Tuning a nanobody against an OmpA-like domain

The site posed a problem of mixed chemistry. Two helices and a loop placed acidic side chains and an arginine beside a tyrosine and small nonpolar groups, so a binder had to cover greasy surface while finding partners for the charges around it. The target was an OmpA-like domain-containing protein from Pseudomonadota, and the binder was a 112-residue nanobody. Every structure and binding outcome here was computed rather than measured.

Target sequence: MPGTRVDATGCELGREIELPLVNFVTDSDELLPAAAATLDAAVETLRMKPDLAIEVAGHTDSQGLEAYNQKLSQRRAETVRRYLIANGATNNLTVRGYGESEPVADNATAAGRAQNRRVVLRVVSP

Starting nanobody: EVQLVESGGGLVQAGGSLRLSCVASGITFSLDYVAWYRQPPGNERDWVATINPRGIYYADSVKGRFTVSRDNAKNTLYLQMNSLEPEDTATYYCWDMIRNIWGQGTLVTVSS

Structure prediction before any mutation:
Amino acid sequence: MPGTRVDATGCELGREIELPLVNFVTDSDELLPAAAATLDAAVETLRMKPDLAIEVAGHTDSQGLEAYNQKLSQRRAETVRRYLIANGATNNLTVRGYGESEPVADNATAAGRAQNRRVVLRVVSP
Amino acid sequence: EVQLVESGGGLVQAGGSLRLSCVASGITFSLDYVAWYRQPPGNERDWVATINPRGIYYADSVKGRFTVSRDNAKNTLYLQMNSLEPEDTATYYCWDMIRNIWGQGTLVTVSS
Repeated sequence: MPGTRVDATGCELGREIELPLVNFVTDSDELLPAAAATLDAAVETLRMKPDLAIEVAGHTDSQGLEAYNQKLSQRRAETVRRYLIANGATNNLTVRGYGESEPVADNATAAGRAQNRRVVLRVVSP
Repeated sequence: EVQLVESGGGLVQAGGSLRLSCVASGITFSLDYVAWYRQPPGNERDWVATINPRGIYYADSVKGRFTVSRDNAKNTLYLQMNSLEPEDTATYYCWDMIRNIWGQGTLVTVSS
């Protein structure tokens, strides 16, 4: 794709690193207990590549008001960023809430909504 | 509902010591992922120290002077602060990372 950049490992700029099991309590920025293992593994990865600039991207399912979901997604991203810093990440970490605008699963099902309630790490520069 | 309450702040002369407490209530127990933060007057909150199952970690500015400890029987996390400097003046908060819950803070003032 024109304008696409990659890091030293061939990863496309804008590539997302999904954080499986980093899910949130519905309508909340409280992490589910299983999230700690995934986040700790992400910290180890980030520590190996401290020069990567990372956007912490927050997402919601489609339930509720769009403006509310925008703010909730921002809070979710901020919670993850704070966790990463407190546990040893030194990268440039920015946050952005996407609200419900980027679903990855069917919002009509409970399972799909659970998958949409997520945070991802997006590489924004090499 | 889970609540965190900090205590032990106060006025102390440079070189002195204080011990802060963070008491968790409203749960059976979950102090496995907790951090201390501080907010100097007019500034943003800064990370101070973290306790998690892998260990205890400190910001460079407090390493060697501050010590985190935990008393599981009392659902309490402690921050022992020694060799205090005026730059340590701040409101100190504990933060439950999983629940994303903060205490209300306890003020520490270090006079020269």

Numbering runs sequentially along each chain and follows no antibody scheme. Substituted residues always belong to the binder, and their partners to the target. At the start, the binder's CDR3 met target loop residues D29 to L31 and helical T79, R82 and Y83, while CDR1 and CDR2 reached A36, D40, Y83, A86 and N87. Each mutant was built on the best design so far, called the working design.

The first mutant combined Y33W, R54H and I98H. Y33 in CDR1 had rested on target A36 and Y83 and hydrogen-bonded to D40, R54 in CDR2 had formed a salt bridge with D40, and I98 in CDR3 had made a backbone hydrogen bond with L31. Carrying these substitutions, the binder was predicted to bind far worse than the starting design. No reliable pose emerged, possibly because both partners of D40 had changed together.

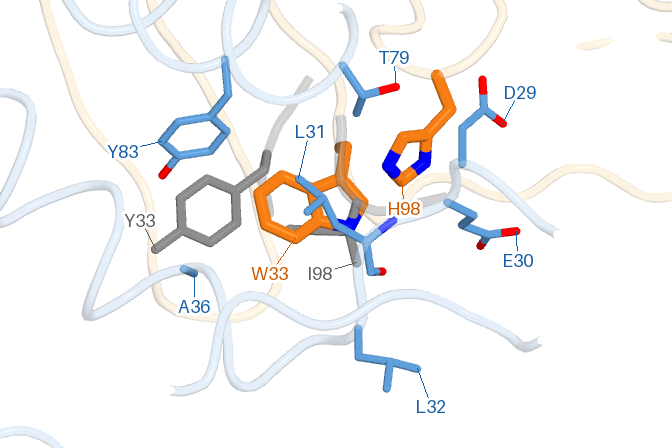
Y33W and I98H near target L31, A36 and Y83, with old side chains gray, new ones orange and target residues blue. Throughout, dashed lines are the polar contacts of just the one model drawn; the text follows the consensus of the predictions, so the two can differ.

R99L and N100V altered CDR3, where R99 had lain against target E30 and N100 had hydrogen-bonded to D29, T79 and R82. Predicted binding by this mutant trailed the working design by a wide margin. Its placement was uncertain, but hydrocarbon side chains probably suited this polar patch poorly.

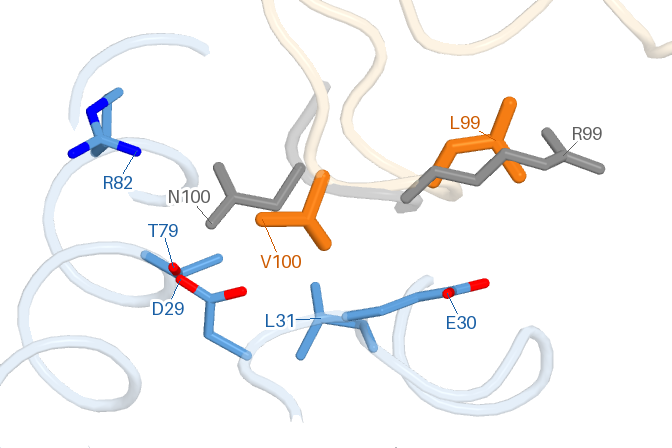
R99L and N100V, overlaid on the earlier pose, near target D29, E30, T79 and R82.

W95N, M97A and R99K were examined together in CDR3. W95 had covered target R82 and Y83, M97 had touched Y83, and R99 had touched E30. Modelled binding was greatly enhanced, and this became the working design. K99 formed a salt bridge with E30, A97 still met Y83, and N95 only grazed R82. Binder Y57 gained contact with N87, while Y33 lost its bond to D40. The new charge pair was a plausible source of the gain, though it was not tested alone.

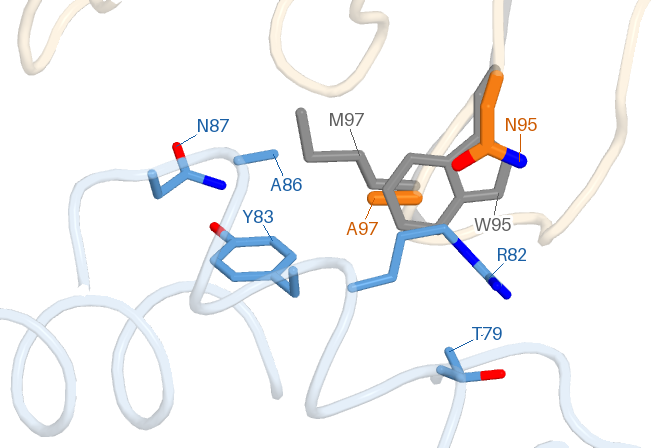
W95N and M97A near target R82 and Y83.

Binding was evaluated for N52S, N95Y and A97I. N52 in CDR2 had hydrogen-bonded to target N87, N95 had grazed R82, and A97 had contacted Y83. The combination badly hurt predicted binding and left no dependable pose. Serine may have been too short to reach N87, or the branched isoleucine may have crowded Y83.

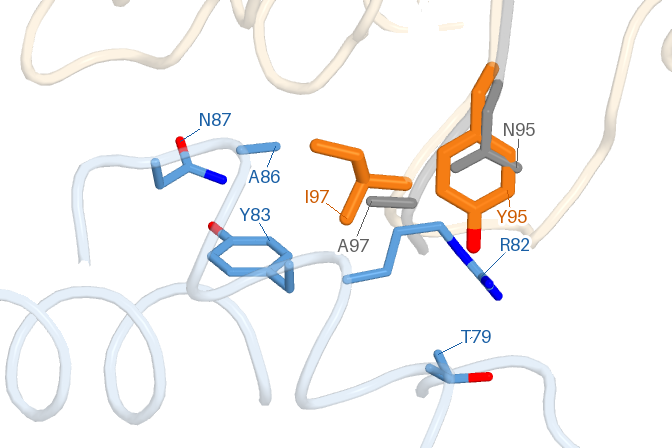
N95Y and A97I, overlaid on the earlier pose, near target R82 and Y83.

Y33R, N95W and I98M followed. Y33 had rested on target A36 and Y83, N95 had grazed R82, and I98 had touched L31 and Y83 besides making its backbone bond. Computed binding under these substitutions was impaired. Yet R33 made a salt bridge with D40 and a hydrogen bond to Y83, W95 covered R82 and Y83, and M98 reached L31, P33 and A36. Binder Y57 left N87, but the contacts did not readily explain the decline.

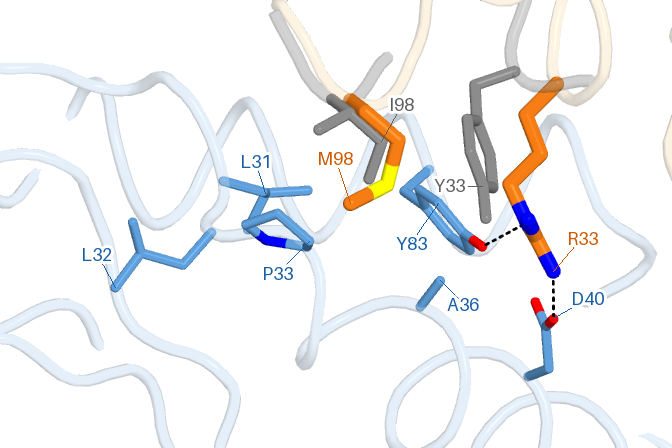
Y33R and I98M near target L31, P33, A36, D40 and Y83.

R54D and I98L replaced the arginine paired with target D40 and the isoleucine against L31 and Y83. With both, the binder was expected to bind far worse than the working design. No pose could be trusted, though an aspartate facing D40 would likely have turned attraction into repulsion.

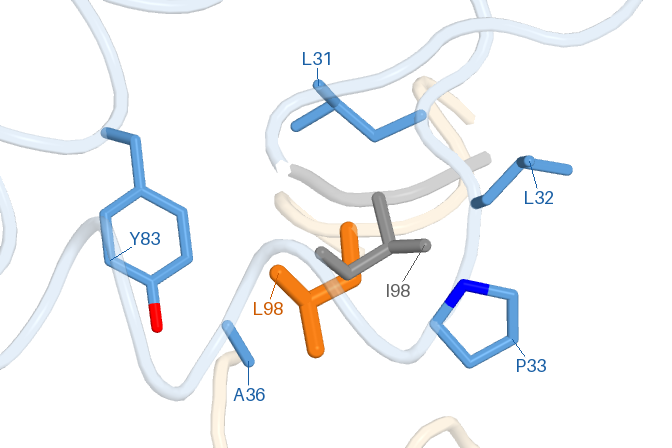
I98L, overlaid on the earlier pose, near target L31 and Y83.

Y33M, N52P and Y57P changed residues that had met target A36 and Y83, hydrogen-bonded to N87, and lain on N87 and G88, respectively. Predicted binding fell far behind the working design, without a convincing pose. Two prolines may have distorted CDR2, besides removing the amide that bonded to N87.

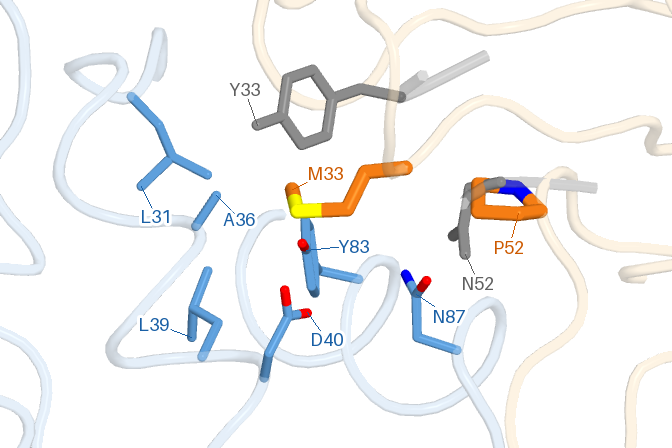
Y33M and N52P, overlaid on the earlier pose, near target A36, Y83 and N87.

Y33R and N95W were examined again, now with A97M. Y33 had touched target A36 and Y83, N95 had skimmed R82, and A97 had met Y83. Modelled binding was enhanced, and the mutant became the working design. R33 paired with D40 and hydrogen-bonded to Y83, W95 covered R82 and Y83, and M97 lay on Y83. Binder N100 gained a bond to the D29 backbone, while W47 and Y57 lost contact with I85 and N87. Since Y33R and N95W had fared worse alongside I98M and A97, their value seemed to depend on neighboring residues, perhaps on methionine filling the space beside Y83.

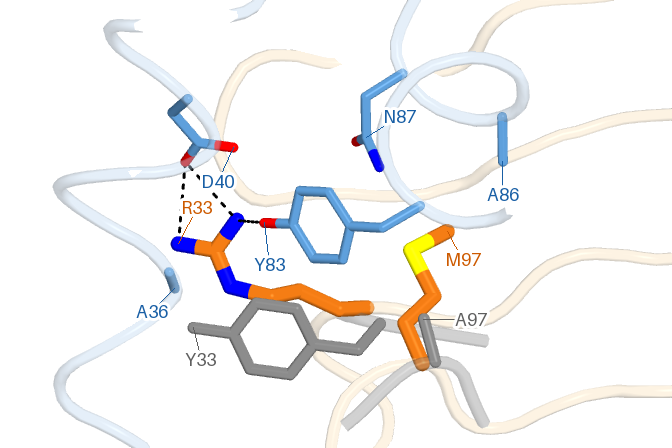
Y33R and A97M near target A36, D40 and Y83.

Binding was evaluated for R33L, T50Q and N100Y. R33 had bonded to target D40 and Y83, T50 in CDR2 to the A86 backbone, and N100 to D29, T79 and R82. Together they severely hurt predicted binding, and the pose was unresolved. Leucine could not replace the salt bridge, and the two larger residues probably fitted poorly where compact polar groups had been.

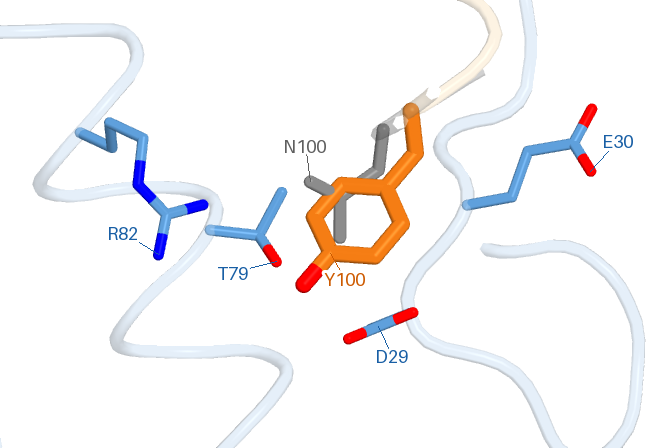
N100Y, overlaid on the earlier pose, near target D29, T79 and R82.

R54H and I98M came next. By then R54 only brushed target D40 and E44, while I98 touched L31 and bonded to its backbone. Computed binding under this pair was improved, and both were carried forward. H54 stayed marginal, whereas M98 kept the backbone bond and spread over L31, P33 and A36. Binder M97 gained N87 and K99 lay against E30, though N100 lost its bond to the D29 backbone. Wider nonpolar coverage may have helped, but I98M was not isolated and had appeared in a weaker mutant earlier.

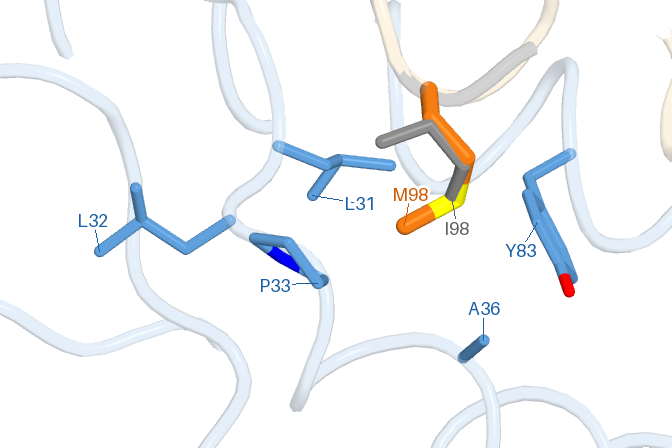
I98M near target L31, P33 and A36.

A35R and K99R replaced a CDR1 alanine that barely reached target A86 and the lysine paired with E30. Carrying them, the binder was predicted to bind far worse than the working design and had no reliable pose. Arginine at 99 had been accommodated in the starting design, so crowding at 35 seemed the likelier problem.

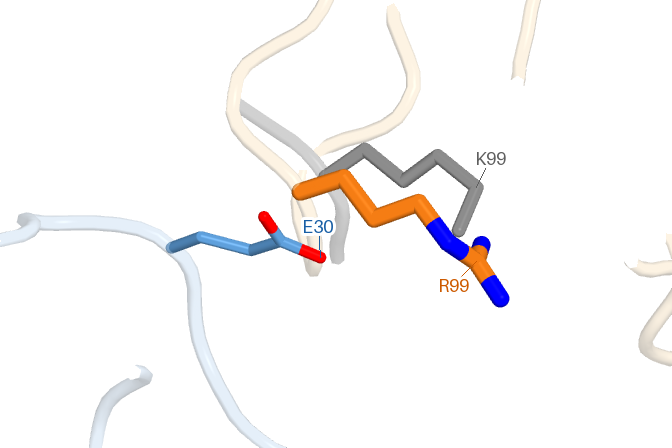
K99R near target E30.

R33M, N52L and M97F altered the binder's links to target D40 and Y83, its hydrogen bond to N87, and its cover over Y83 and N87. Expected binding trailed the working design greatly. No credible pose was found, and removing two polar anchors offered a plausible reason.

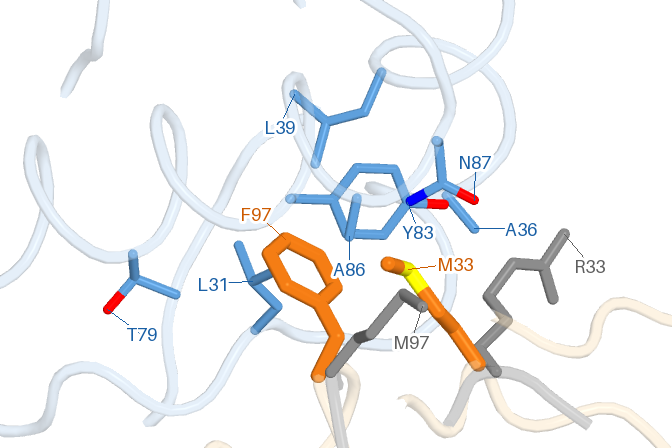
R33M and M97F, overlaid on the earlier pose, near target A36, Y83 and N87.

N52G, M97F and N100D were examined together. N52 had bonded to target N87, M97 had covered Y83 and N87, and N100 had bonded to D29 and T79. Modelled binding was sharply diminished, with no settled pose. Glycine offered N87 no side chain, and aspartate probably put like charges together at D29.

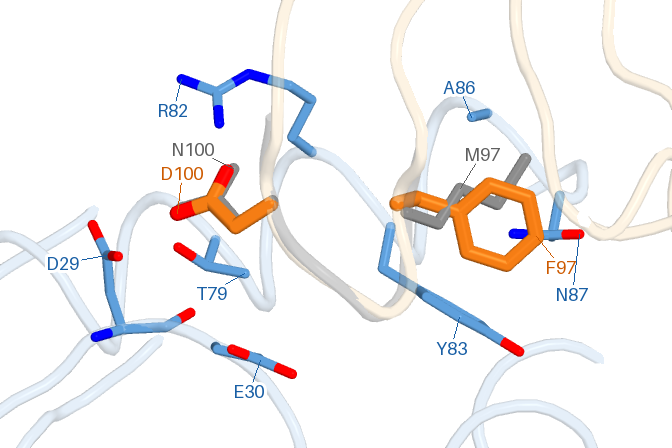
M97F and N100D, overlaid on the earlier pose, near target D29, T79, Y83 and N87.

Binding was evaluated for M97I and N100E, which replaced the methionine on target Y83 and N87 and the amide bonded to D29 and T79. They hurt predicted binding greatly and left the placement uncertain. Another acid beside D29 was suspect, as was branching at 97.

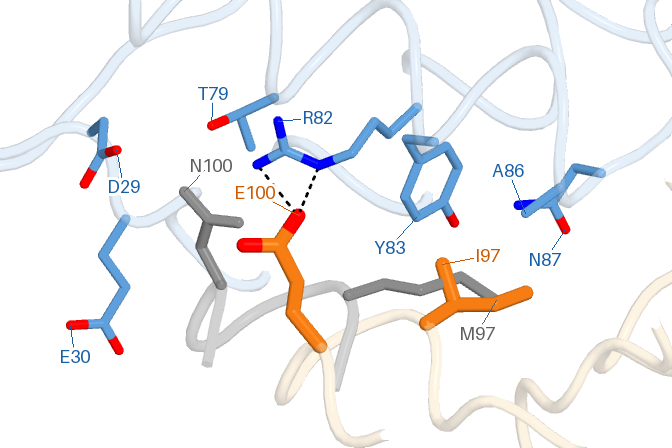
M97I and N100E near target D29, T79, Y83 and N87.

N52L, M98D and N100G changed the partners of target N87, of L31, P33 and A36, and of D29 and T79, respectively. Computed binding was heavily impaired, and no firm pose resulted. Losing both amides and putting a charge against nonpolar surface could each have contributed.

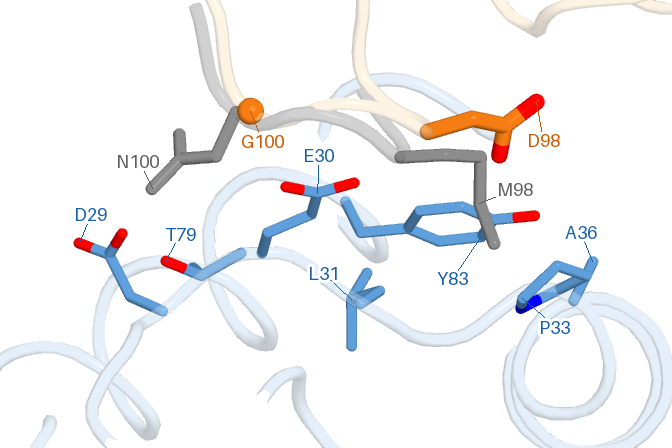
M98D and N100G, overlaid on the earlier pose, near target D29, L31, P33 and T79.

W95F and M98I replaced the tryptophan on target R82 and Y83 and the methionine on L31, P33 and A36. With these, the binder was predicted to bind far worse than the working design. F95 touched only R82, I98 retained only L31 and its backbone bond, and binder M97 lost N87. Nonpolar character alone was apparently insufficient without the reach of the original side chains.

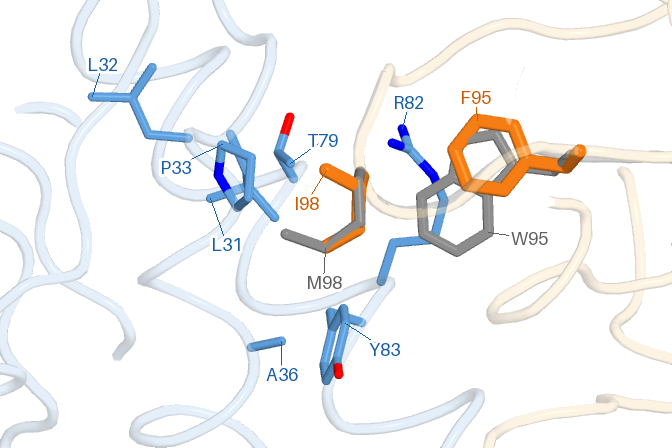
W95F and M98I near target L31, P33, A36, R82 and Y83.

A35G, T50I and M98F altered the slight contact with target A86, the hydrogen bond to its backbone, and the cover over L31, P33 and A36. Predicted binding trailed the working design by far, with no trustworthy pose. Isoleucine lacked the threonine hydroxyl, and a rigid ring may have fitted less well than flexible methionine.

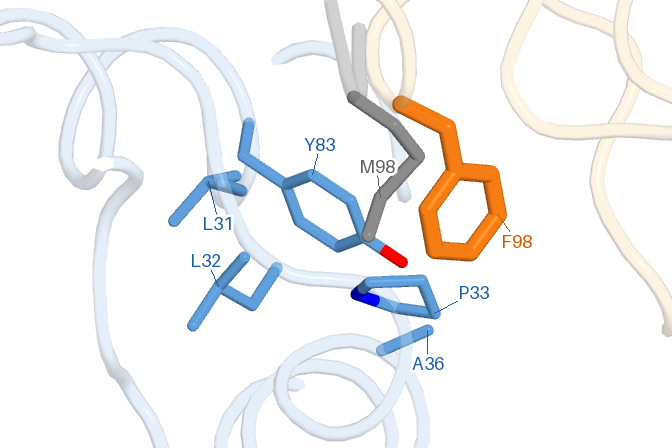
M98F, overlaid on the earlier pose, near target L31, P33 and A36.

The best design overall differed from the start by Y33R, R54H, I98M and R99K, with W95 and M97 restored. It was predicted to bind far better than the starting nanobody, through a confidently modelled interface.

Final nanobody: EVQLVESGGGLVQAGGSLRLSCVASGITFSLDRVAWYRQPPGNERDWVATINPHGIYYADSVKGRFTVSRDNAKNTLYLQMNSLEPEDTATYYCWDMMKNIWGQGTLVTVSS

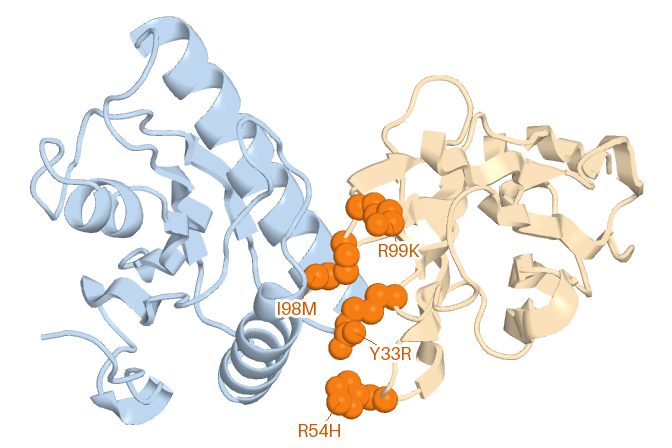
The final complex, with the target pale blue, the binder pale orange and side chains that differ from the start as orange spheres.

The predictions favored a nonpolar center edged with matched polar groups. In the center, binder W95 covered target R82 and Y83, and flexible methionines at 97 and 98 reached Y83 and N87, and L31, P33 and A36, with the backbone of 98 bonded to L31. Framework Y37 and W102 added contact with R82, and W47 with A86. Around the edge, the models favored positive charges at binder 33 and 99 for target D40 and E30, and compact neutral hydrogen-bonding residues elsewhere: T50 for the A86 backbone, N52 for N87, and N100 for D29 and T79.

Every mutant that replaced T50, N52 or N100 had far poorer predicted binding. The predictions also argued against acids at binder 54, 98 or 100, branched or aromatic residues at 97, bulk at 35 and prolines in CDR2. Because substitutions always came in groups, these preferences remained inferences about combinations.